Designing a small helical binder for a bacterial globin

How do you hold on to a surface that is part grease and part charge? Our target, a globin from Gammaproteobacteria, presents aromatic and aliphatic side chains on its helices, mixed with arginines and bordered by loops. A binder must cover the nonpolar parts without stranding polar groups away from water.

The target sequence is: MNPDQGPAFGVGDASFQAAGGEPGLQRLVADFYQVMDLAPEAAGVRAMYPADVSDARDRLASFLSGWLGGPKRYAEKYGGISIPQFHTRWQVGEAERDAWLFCMEQAIARQPFTPEFADYLLRQLRVPAERIRQVQAACPMRPGQS

Our starting binder, 81 residues long, is: GGFSFQEFFDFLEELGLPGVEDLQFFVEFFMLSGGDFQRMIRQALESEEAREAFKRVLRVFFPDLTDEQFEAIMRFIEENQ

Co-folded model of the target and the binder:
């Protein structure tokens, strides 16, 4: 076996295992929301969430599981039925995308991740964060107009 | 009412669109972030402007989406709402 050969991130469940599996993702997500609660940079994005973020924590951890190649927990828990009409006010522009990524960068820095995985994970998380901005731009409602 | 997201994604796979799993993960992330993908779909049935916006959204994920494929998607939505 080549000693510098290992599973590439994004192949199979390699990213999920590098994150520490479901327990690792729970720690990451708990730290993510803690950063969001405390950082002035995140005040705008925090305001989009209810006071109790426990449901949001479970949803994000469930999403990350499947997205990183682990069990598809979001689809199991939330994706097989109609979603209730209750949701927070939603408006995501560049500032909210950047604040979200800031919280994730700080949370990642707290984990026992290798530098290689930490860099990989943050790069990959920019993709869905940017896609939210792109979708909002493609749907020309005037968010924030009041 | 309507249809499940899994039924929608299964239909997209039947059309042969590549990378449907990427859209599925996006929809999950969009909804957990407070977005409303069902509302986006409903609005696309109500006006040509919203219909064209939805086509642009789909083309973020499927750059080679043909008009014929898009019309098939809209028929699926109409028939299953």
């Amino acid at each position: 076996m080549n000693p510098d050969q290992g599973p590439a991130f994004g192949v199979g469940d390699a990213s999920f295992q590098a994150a520490g599996g479901e327990p690792g993702l729970q720690r990451l997500v708990a730290d993510f929301y803690q950063v969001m609660d405390l950082a002035p940079e995140a005040a705008g994005v925090r305001a989009m969430y209810p006071a109790d973020v426990s449901d949001a924590r479970d949803r994000l951890a469930s999403f990350l599981s499947g997205w990183l190649g682990g069990p598809k927990r979001y689809a199991e828990k939330y994706g097989g039925i109609s979603i209730p009409q209750f949701h927070t006010r939603w408006q995501v522009g560049e500032a909210e995308r950047d604040a979200w990524l800031f919280c994730m960068e700080q949370a990642i820095a707290r984990q026992p991740f290798t530098p290689e995985f930490a860099d990989y994970l943050l790069r990959q998380l920019r993709v869905p964060a940017e896609r939210i901005r792109q979708v909002q731009a493609a749907c020309p409602m005037r968010p924030g107009q009041s | 009412g309507g249809f499940s997201f899994q039924e929608f994604f299964d239909f997209l796979e039947e059309l042969g669109l590549p990378g449907v799993e990427d859209l599925q993960f996006f929809v999950e992330f969009f909804m957990l972030s407070g977005g409303d993908f069902q509302r986006m779909i409903r609005q696309a049935l109500e006006s040509e402007e919203a219909r064209e916006a939805f086509k642009r959204v789909l083309r973020v994920f499927f750059p080679d989406l043909t008009d014929e494929q898009f019309e098939a998607i809209m028929r699926f939505i109409e028939e299953n709402q």

Every structure and outcome here is a computer prediction, and none has been measured. At the outset, the binder's second helix lays Phe25, Phe26 and Phe29 against a target surface that includes Phe63, Trp100 and Ile132, while its fourth helix meets target Arg131 and Val135. Each step mutates the parent, meaning the best binder so far.

We begin with phenylalanine 29 to valine, serine 33 to asparagine and phenylalanine 61 to tyrosine. The model finds this binder far less likely to bind and cannot place it reliably. In the parent, Phe29 reaches target Phe63, Trp100, Pro128 and Ile132, Ser33 grazes Ile132, and Phe61 rests on Arg131 and Val135. Shrinking the well-surrounded ring at 29 is a plausible cause, though the mutations cannot be separated.

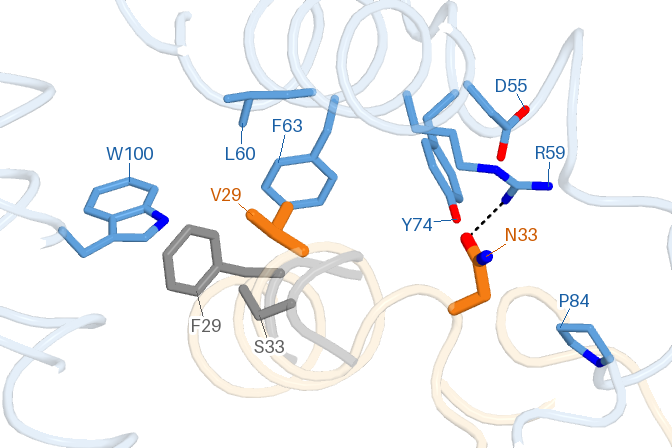
Phenylalanine 29 to valine and serine 33 to asparagine near target Phe63 and Trp100, with old side chains gray, new ones orange and target residues blue. Dashes in these pictures mark polar contacts in a single prediction; the description keeps to bonds found in a majority of the models.

Next come serine 4 to asparagine, phenylalanine 30 to tyrosine and serine 33 to methionine. Together they are predicted to improve binding, giving us a new parent. The binder shifts, and position 30 trades target Val135 for Gln91, Val92 and Ile132, with a hydrogen bond to the Val92 backbone. Met33 extends to target Val92, Arg97, Trp100 and Ile132, apparently filling space that serine leaves empty. Position 4, in a loop, still only brushes target Gly80.

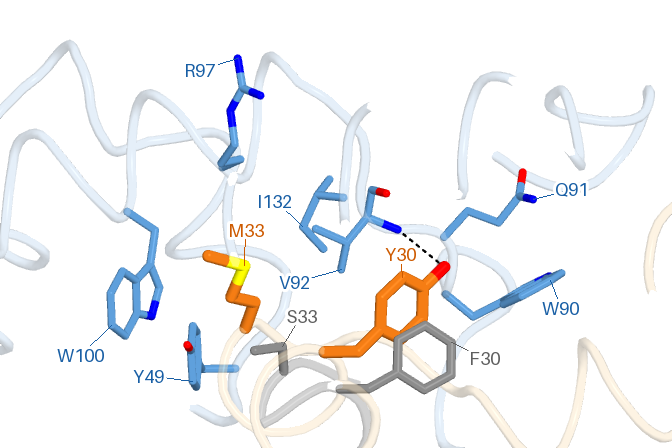
Serine 33 to methionine and phenylalanine 30 to tyrosine, with target Gln91, Val92, Arg97, Trp100 and Ile132.

Now we take glutamine 6 to leucine, leucine 32 to isoleucine, glutamine 38 to glutamate and valine 60 to isoleucine. The predicted effect is positive, and all four carry forward. Leu6 in the first helix finds target Gly79, and Glu38 in the third hydrogen bonds to target Ser82, where neither glutamine had a steady partner. Ile32 exchanges target Arg59 for Tyr74 and Trp100, while Ile60 extends its packing from target Gln134 to Arg131 and Val135. Any of these could contribute.

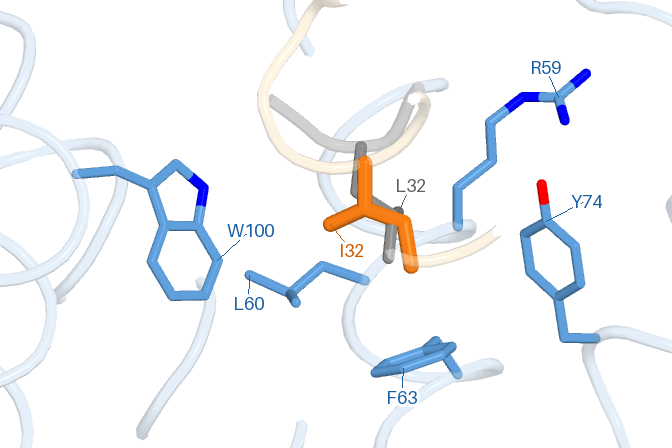
Leucine 32 to isoleucine among target Arg59, Leu60, Phe63, Tyr74 and Trp100.

Isoleucine 60 to glutamate, on its own, makes the modelled interaction much weaker, so isoleucine stays. The backbone hydrogen bond to target Arg131 survives, but packing on Arg131 and Val135 is gone. An arginine might seem to invite an acid, yet no salt bridge forms. This spot probably suits a hydrocarbon lying along the arginine's stem.

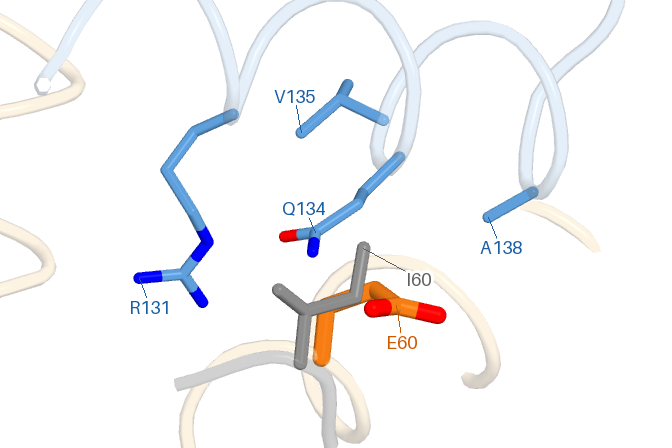
Isoleucine 60 to glutamate beside target Arg131, Gln134 and Val135.

Tyrosine 30 to leucine, glutamate 38 to leucine and arginine 56 to leucine are together predicted to be very harmful, and we drop them. Each removes a hydrogen bond to the target: Tyr30's to the Val92 backbone, Glu38's to Ser82, and Arg56's to the Ala138 backbone. Leucine's side chain can make none of these bonds, and here it offers little packing in return.

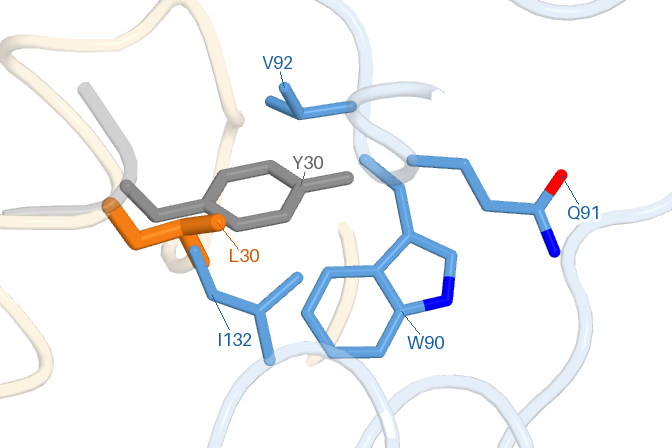
Tyrosine 30 to leucine near target Trp90, Gln91, Val92 and Ile132.

With alanine 50 to arginine, the design is more likely to bind, by the model, and becomes the parent. Alanine, in the fourth helix, has no lasting contact. Arginine reaches a target loop, hydrogen bonding to the Pro140 backbone and lying against Met141, which seems to outweigh the like charge of nearby Arg142. Meanwhile, binder Tyr30 moves its hydrogen bond from target Val92 to Gln136.

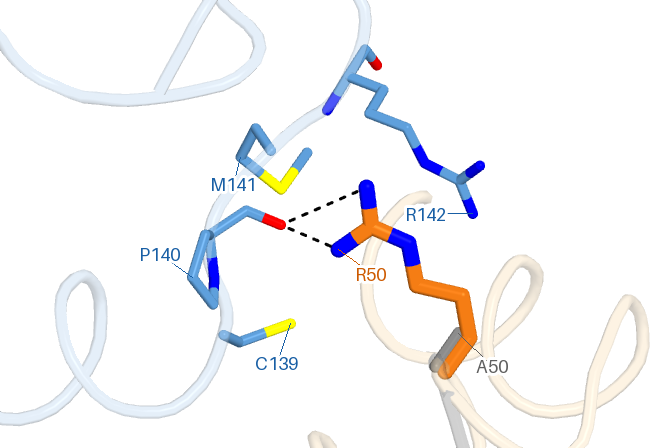
Alanine 50 to arginine by target Pro140, Met141 and Arg142, with the old binder laid onto the new pose.

The following step combines phenylalanine 26 to alanine, glutamate 28 to glutamine, arginine 39 to alanine and arginine 50 to glutamate. Predicted binding is severely impaired, and the parent stands. Ala26 gives up nearly all the ring's contact with target Arg131, Ile132 and Val135, and Ala39 loses target Trp90 and most contact with Met141. In the shifted pose, Gln28 bonds to the target's Gly80 backbone and Glu50 forms a salt bridge with target Arg142. Those gains apparently cannot repay the lost packing.

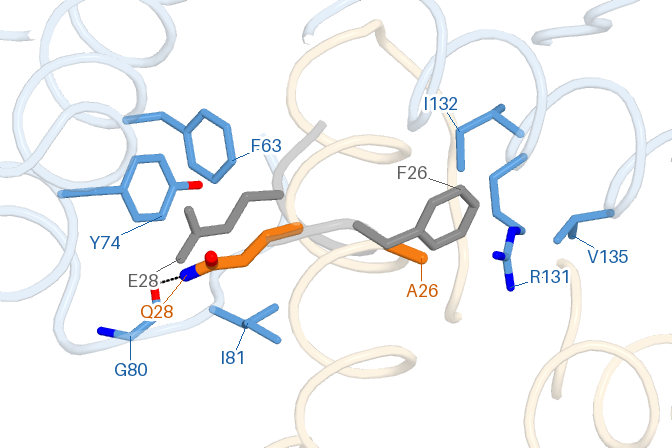
Glutamate 28 to glutamine and phenylalanine 26 to alanine, with target Phe63, Tyr74, Gly80, Arg131, Ile132 and Val135.

Arginine 50 to phenylalanine has a negative predicted effect, so we keep arginine. The ring makes no stable contact, and the interactions with target Pro140 and Met141 disappear. Bulk alone seems insufficient here, and arginine's reach and hydrogen bonding are the likelier assets.

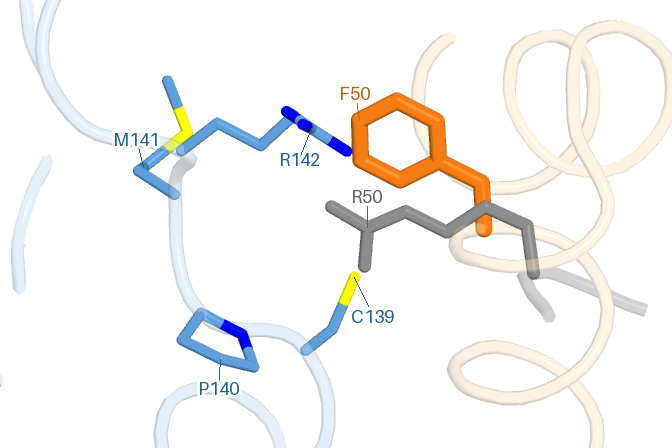
Arginine 50 to phenylalanine near target Pro140, Met141 and Arg142.

We then try leucine 6 to tyrosine, glutamate 28 to aspartate and isoleucine 60 to lysine. The modelled interaction weakens sharply, and the set is discarded. Tyr6 loses target Ala75 and Gly79, and the shorter Asp28 leaves target Phe63 and Tyr74 for Pro84. As the binder shifts, Lys60 abandons target Arg131, Gln134 and Val135 to pair with Glu96. Again a new salt bridge accompanies a poorer prediction.

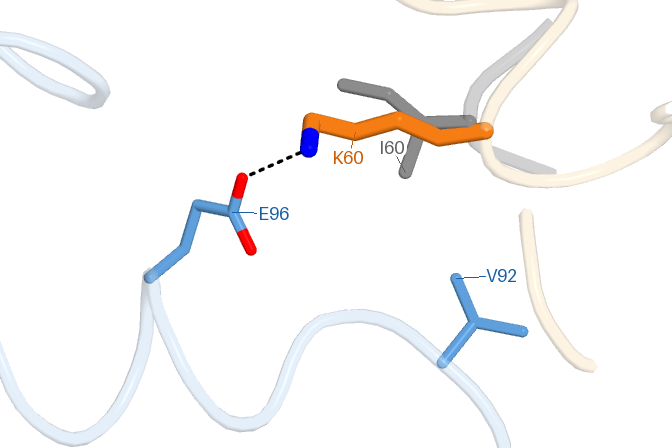
Isoleucine 60 to lysine with target Val92 and Glu96, the old binder laid onto the new pose.

Tyrosine 30 to serine, isoleucine 32 to tryptophan, glycine 34 to tryptophan and arginine 56 to tyrosine leave the design much less likely to bind, by the model. No dependable pose emerges, and none is retained. In the parent, Ile32 fits against target Leu60, Phe63 and Tyr74, and the loop residue Gly34 bonds backbone to backbone with target Arg89. Tryptophans may crowd both places, while the side chains bonding to target Gln136 and Ala138 are also replaced.

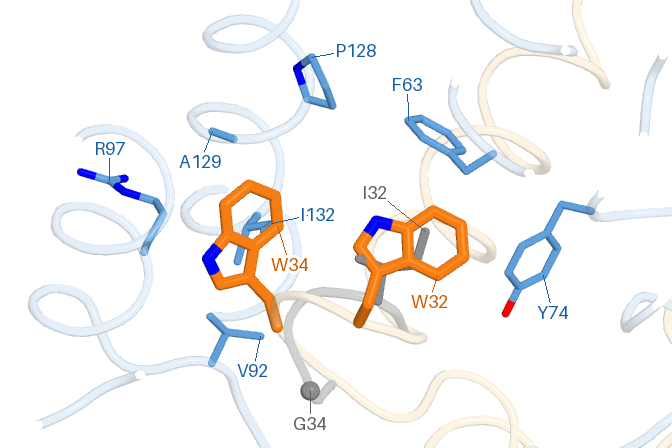
Isoleucine 32 to tryptophan and glycine 34 to tryptophan, laid onto the earlier design's pose near target Phe63, Tyr74, Val92 and Ile132.

For tyrosine 30 to phenylalanine, methionine 33 to serine and aspartate 36 to leucine, the predicted effect is strongly negative, leaving the parent in place. The binder moves, with Phe30 landing by target Trp100 and Pro128, roughly where binder Phe29 sits in the parent. Ser33 swaps methionine's partners for target Phe86, and Leu36 loses a backbone bond to target Arg89. The original residues may help hold the helix in register.

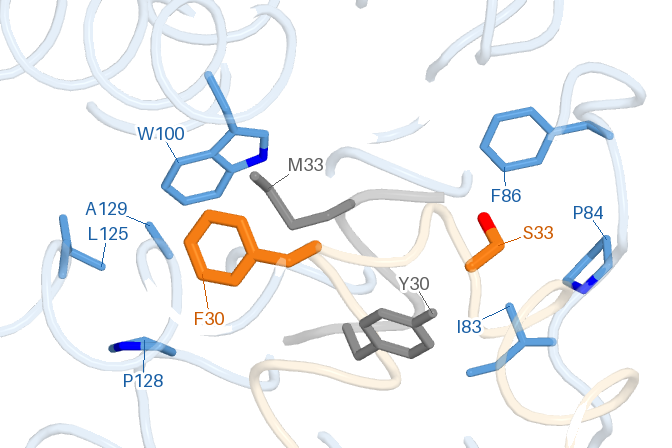
Tyrosine 30 to phenylalanine and methionine 33 to serine, with target Phe86, Trp100, Pro128 and Ala129.

Leucine 6 to phenylalanine, methionine 33 to leucine, glutamate 49 to lysine and arginine 50 to alanine are predicted to impair binding and are set aside. Leu33 keeps target Trp100 and Ile132 and gains a backbone bond to Trp90, but misses Val92 and Arg97, perhaps for lack of reach. Phe6 loses target Ala75, Lys49 loses a faint contact with target Arg142, and Ala50 undoes the earlier gain at target Pro140.

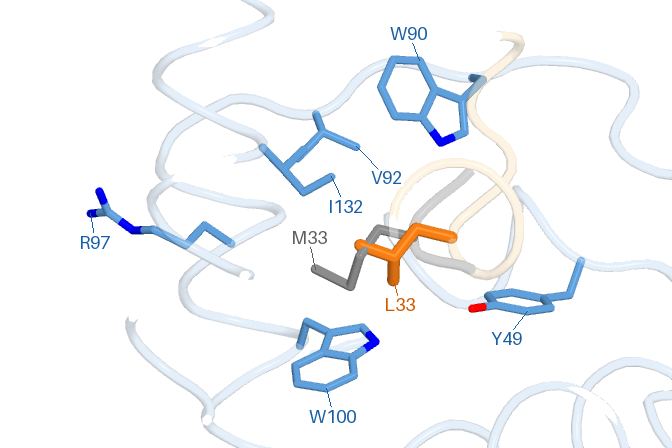
Methionine 33 to leucine among target Trp90, Val92, Arg97, Trp100 and Ile132.

Glycine 2 to alanine, phenylalanine 5 to tyrosine and phenylalanine 61 to isoleucine weaken the modelled interaction, so they go no further. Position 2 still just skims target Ser82. Binder residues 5 and 6 both lose their backbone bonds to target Gly79, and Ile61 keeps target Arg131 but not Val135. Either end of the binder could be responsible.

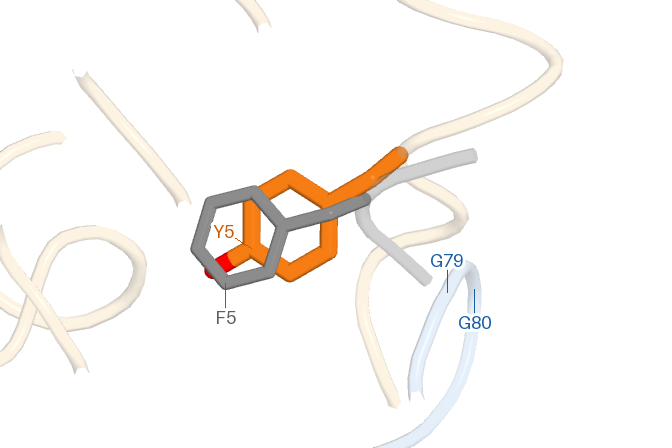
Phenylalanine 5 to tyrosine beside target Gly79 and Gly80.

Phenylalanine 29 to leucine, arginine 39 to isoleucine and phenylalanine 61 to alanine are predicted to be harmful, and the parent is unchanged. Leu29 preserves most of the ring's contacts, missing only target Ala129. Ile39 lets go of target Trp90 and Met141, and Ala61 of Arg131 and Val135, so the cost may lie mainly at those two positions.

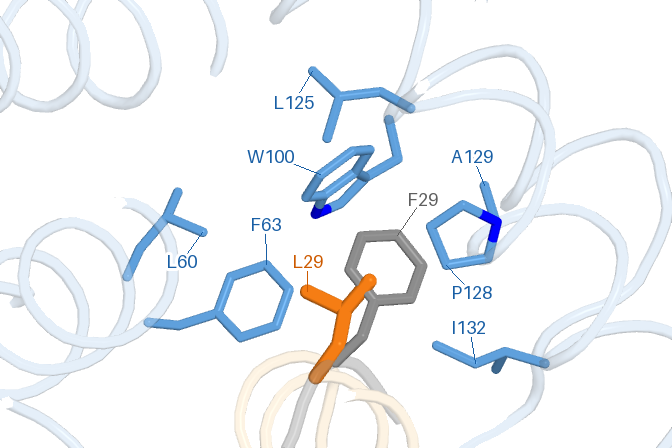
Phenylalanine 29 to leucine among target Phe63, Trp100, Pro128, Ala129 and Ile132.

Glutamate 38 to leucine, now alone, is predicted to reduce binding, and glutamate remains. The hydrogen bond to target Ser82 becomes a glancing touch, and the binder's first helix loses its backbone bonds to target Gly79. A polar partner for that serine may help steady this edge of the interface.

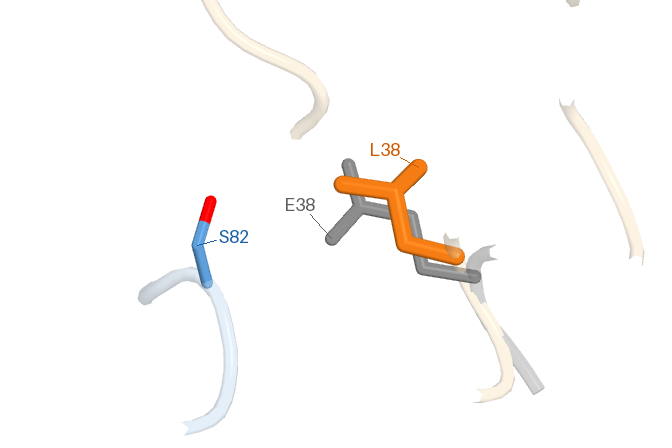
Glutamate 38 to leucine next to target Ser82.

Tyrosine 30 to phenylalanine, by itself, makes binding less likely in the model, so tyrosine is kept. Without the hydroxyl, the bond to target Gln136 vanishes, and the ring leaves target Val92 and Ile132 for Met141. The hydroxyl appears to position the ring as well as supplying a bond.

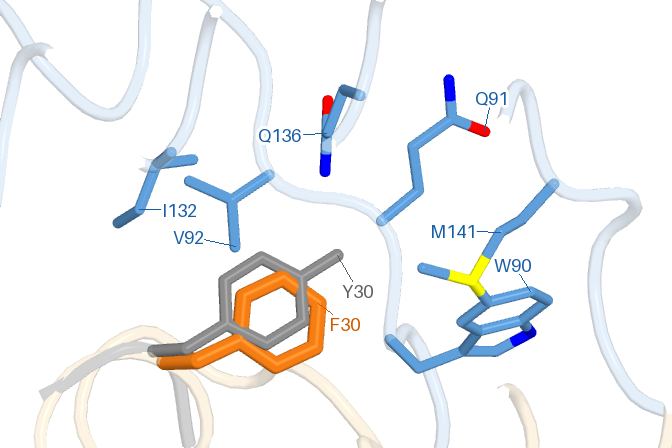
Tyrosine 30 to phenylalanine, with target Val92, Ile132, Gln136 and Met141.

The best design is therefore the parent created by alanine 50 to arginine. It has a confidently modelled interface and is predicted to bind far better than the start.

Its sequence is: GGFNFLEFFDFLEELGLPGVEDLQFFVEFYMIMGGDFERMIRQALESEERREAFKRVLRIFFPDLTDEQFEAIMRFIEENQ

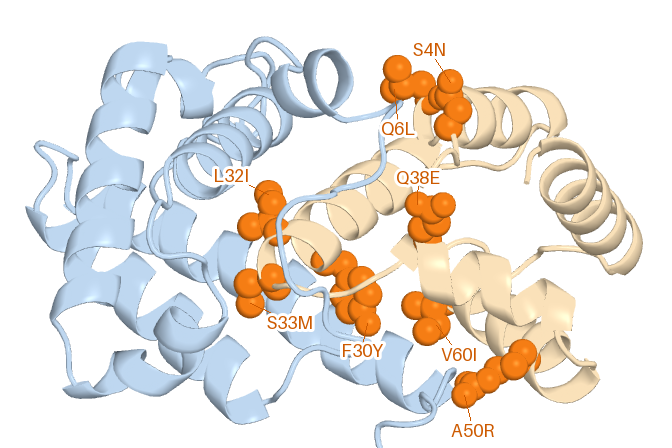
The final complex, with the target pale blue, the binder pale orange and side chains that differ from the start as orange spheres.

So what does this target want? The predictions favor a nonpolar face on the binder's second helix, with phenylalanines at 25, 26 and 29, isoleucine at 32 and a long methionine at 33, covering the target's Phe63, Trp100 and Ile132 surface. They favor Ile60 and Phe61 against target Arg131 and Val135, and Leu6 by target Gly79. Much of that evidence comes from grouped mutations, and position 25 is never varied.

Single mutations give the clearest support to Ile60 and to three hydrogen-bonding side chains: binder Tyr30 for target Gln136, Glu38 for Ser82, and Arg50 for the Pro140 backbone. Binder Arg39 and Arg56 also look worth keeping. The predictions argue against charge at 60, shrinking the interface rings, crowding 32 and 34 with tryptophan, replacing hydrogen-bonding side chains with hydrocarbon, and giving up packing for a salt bridge.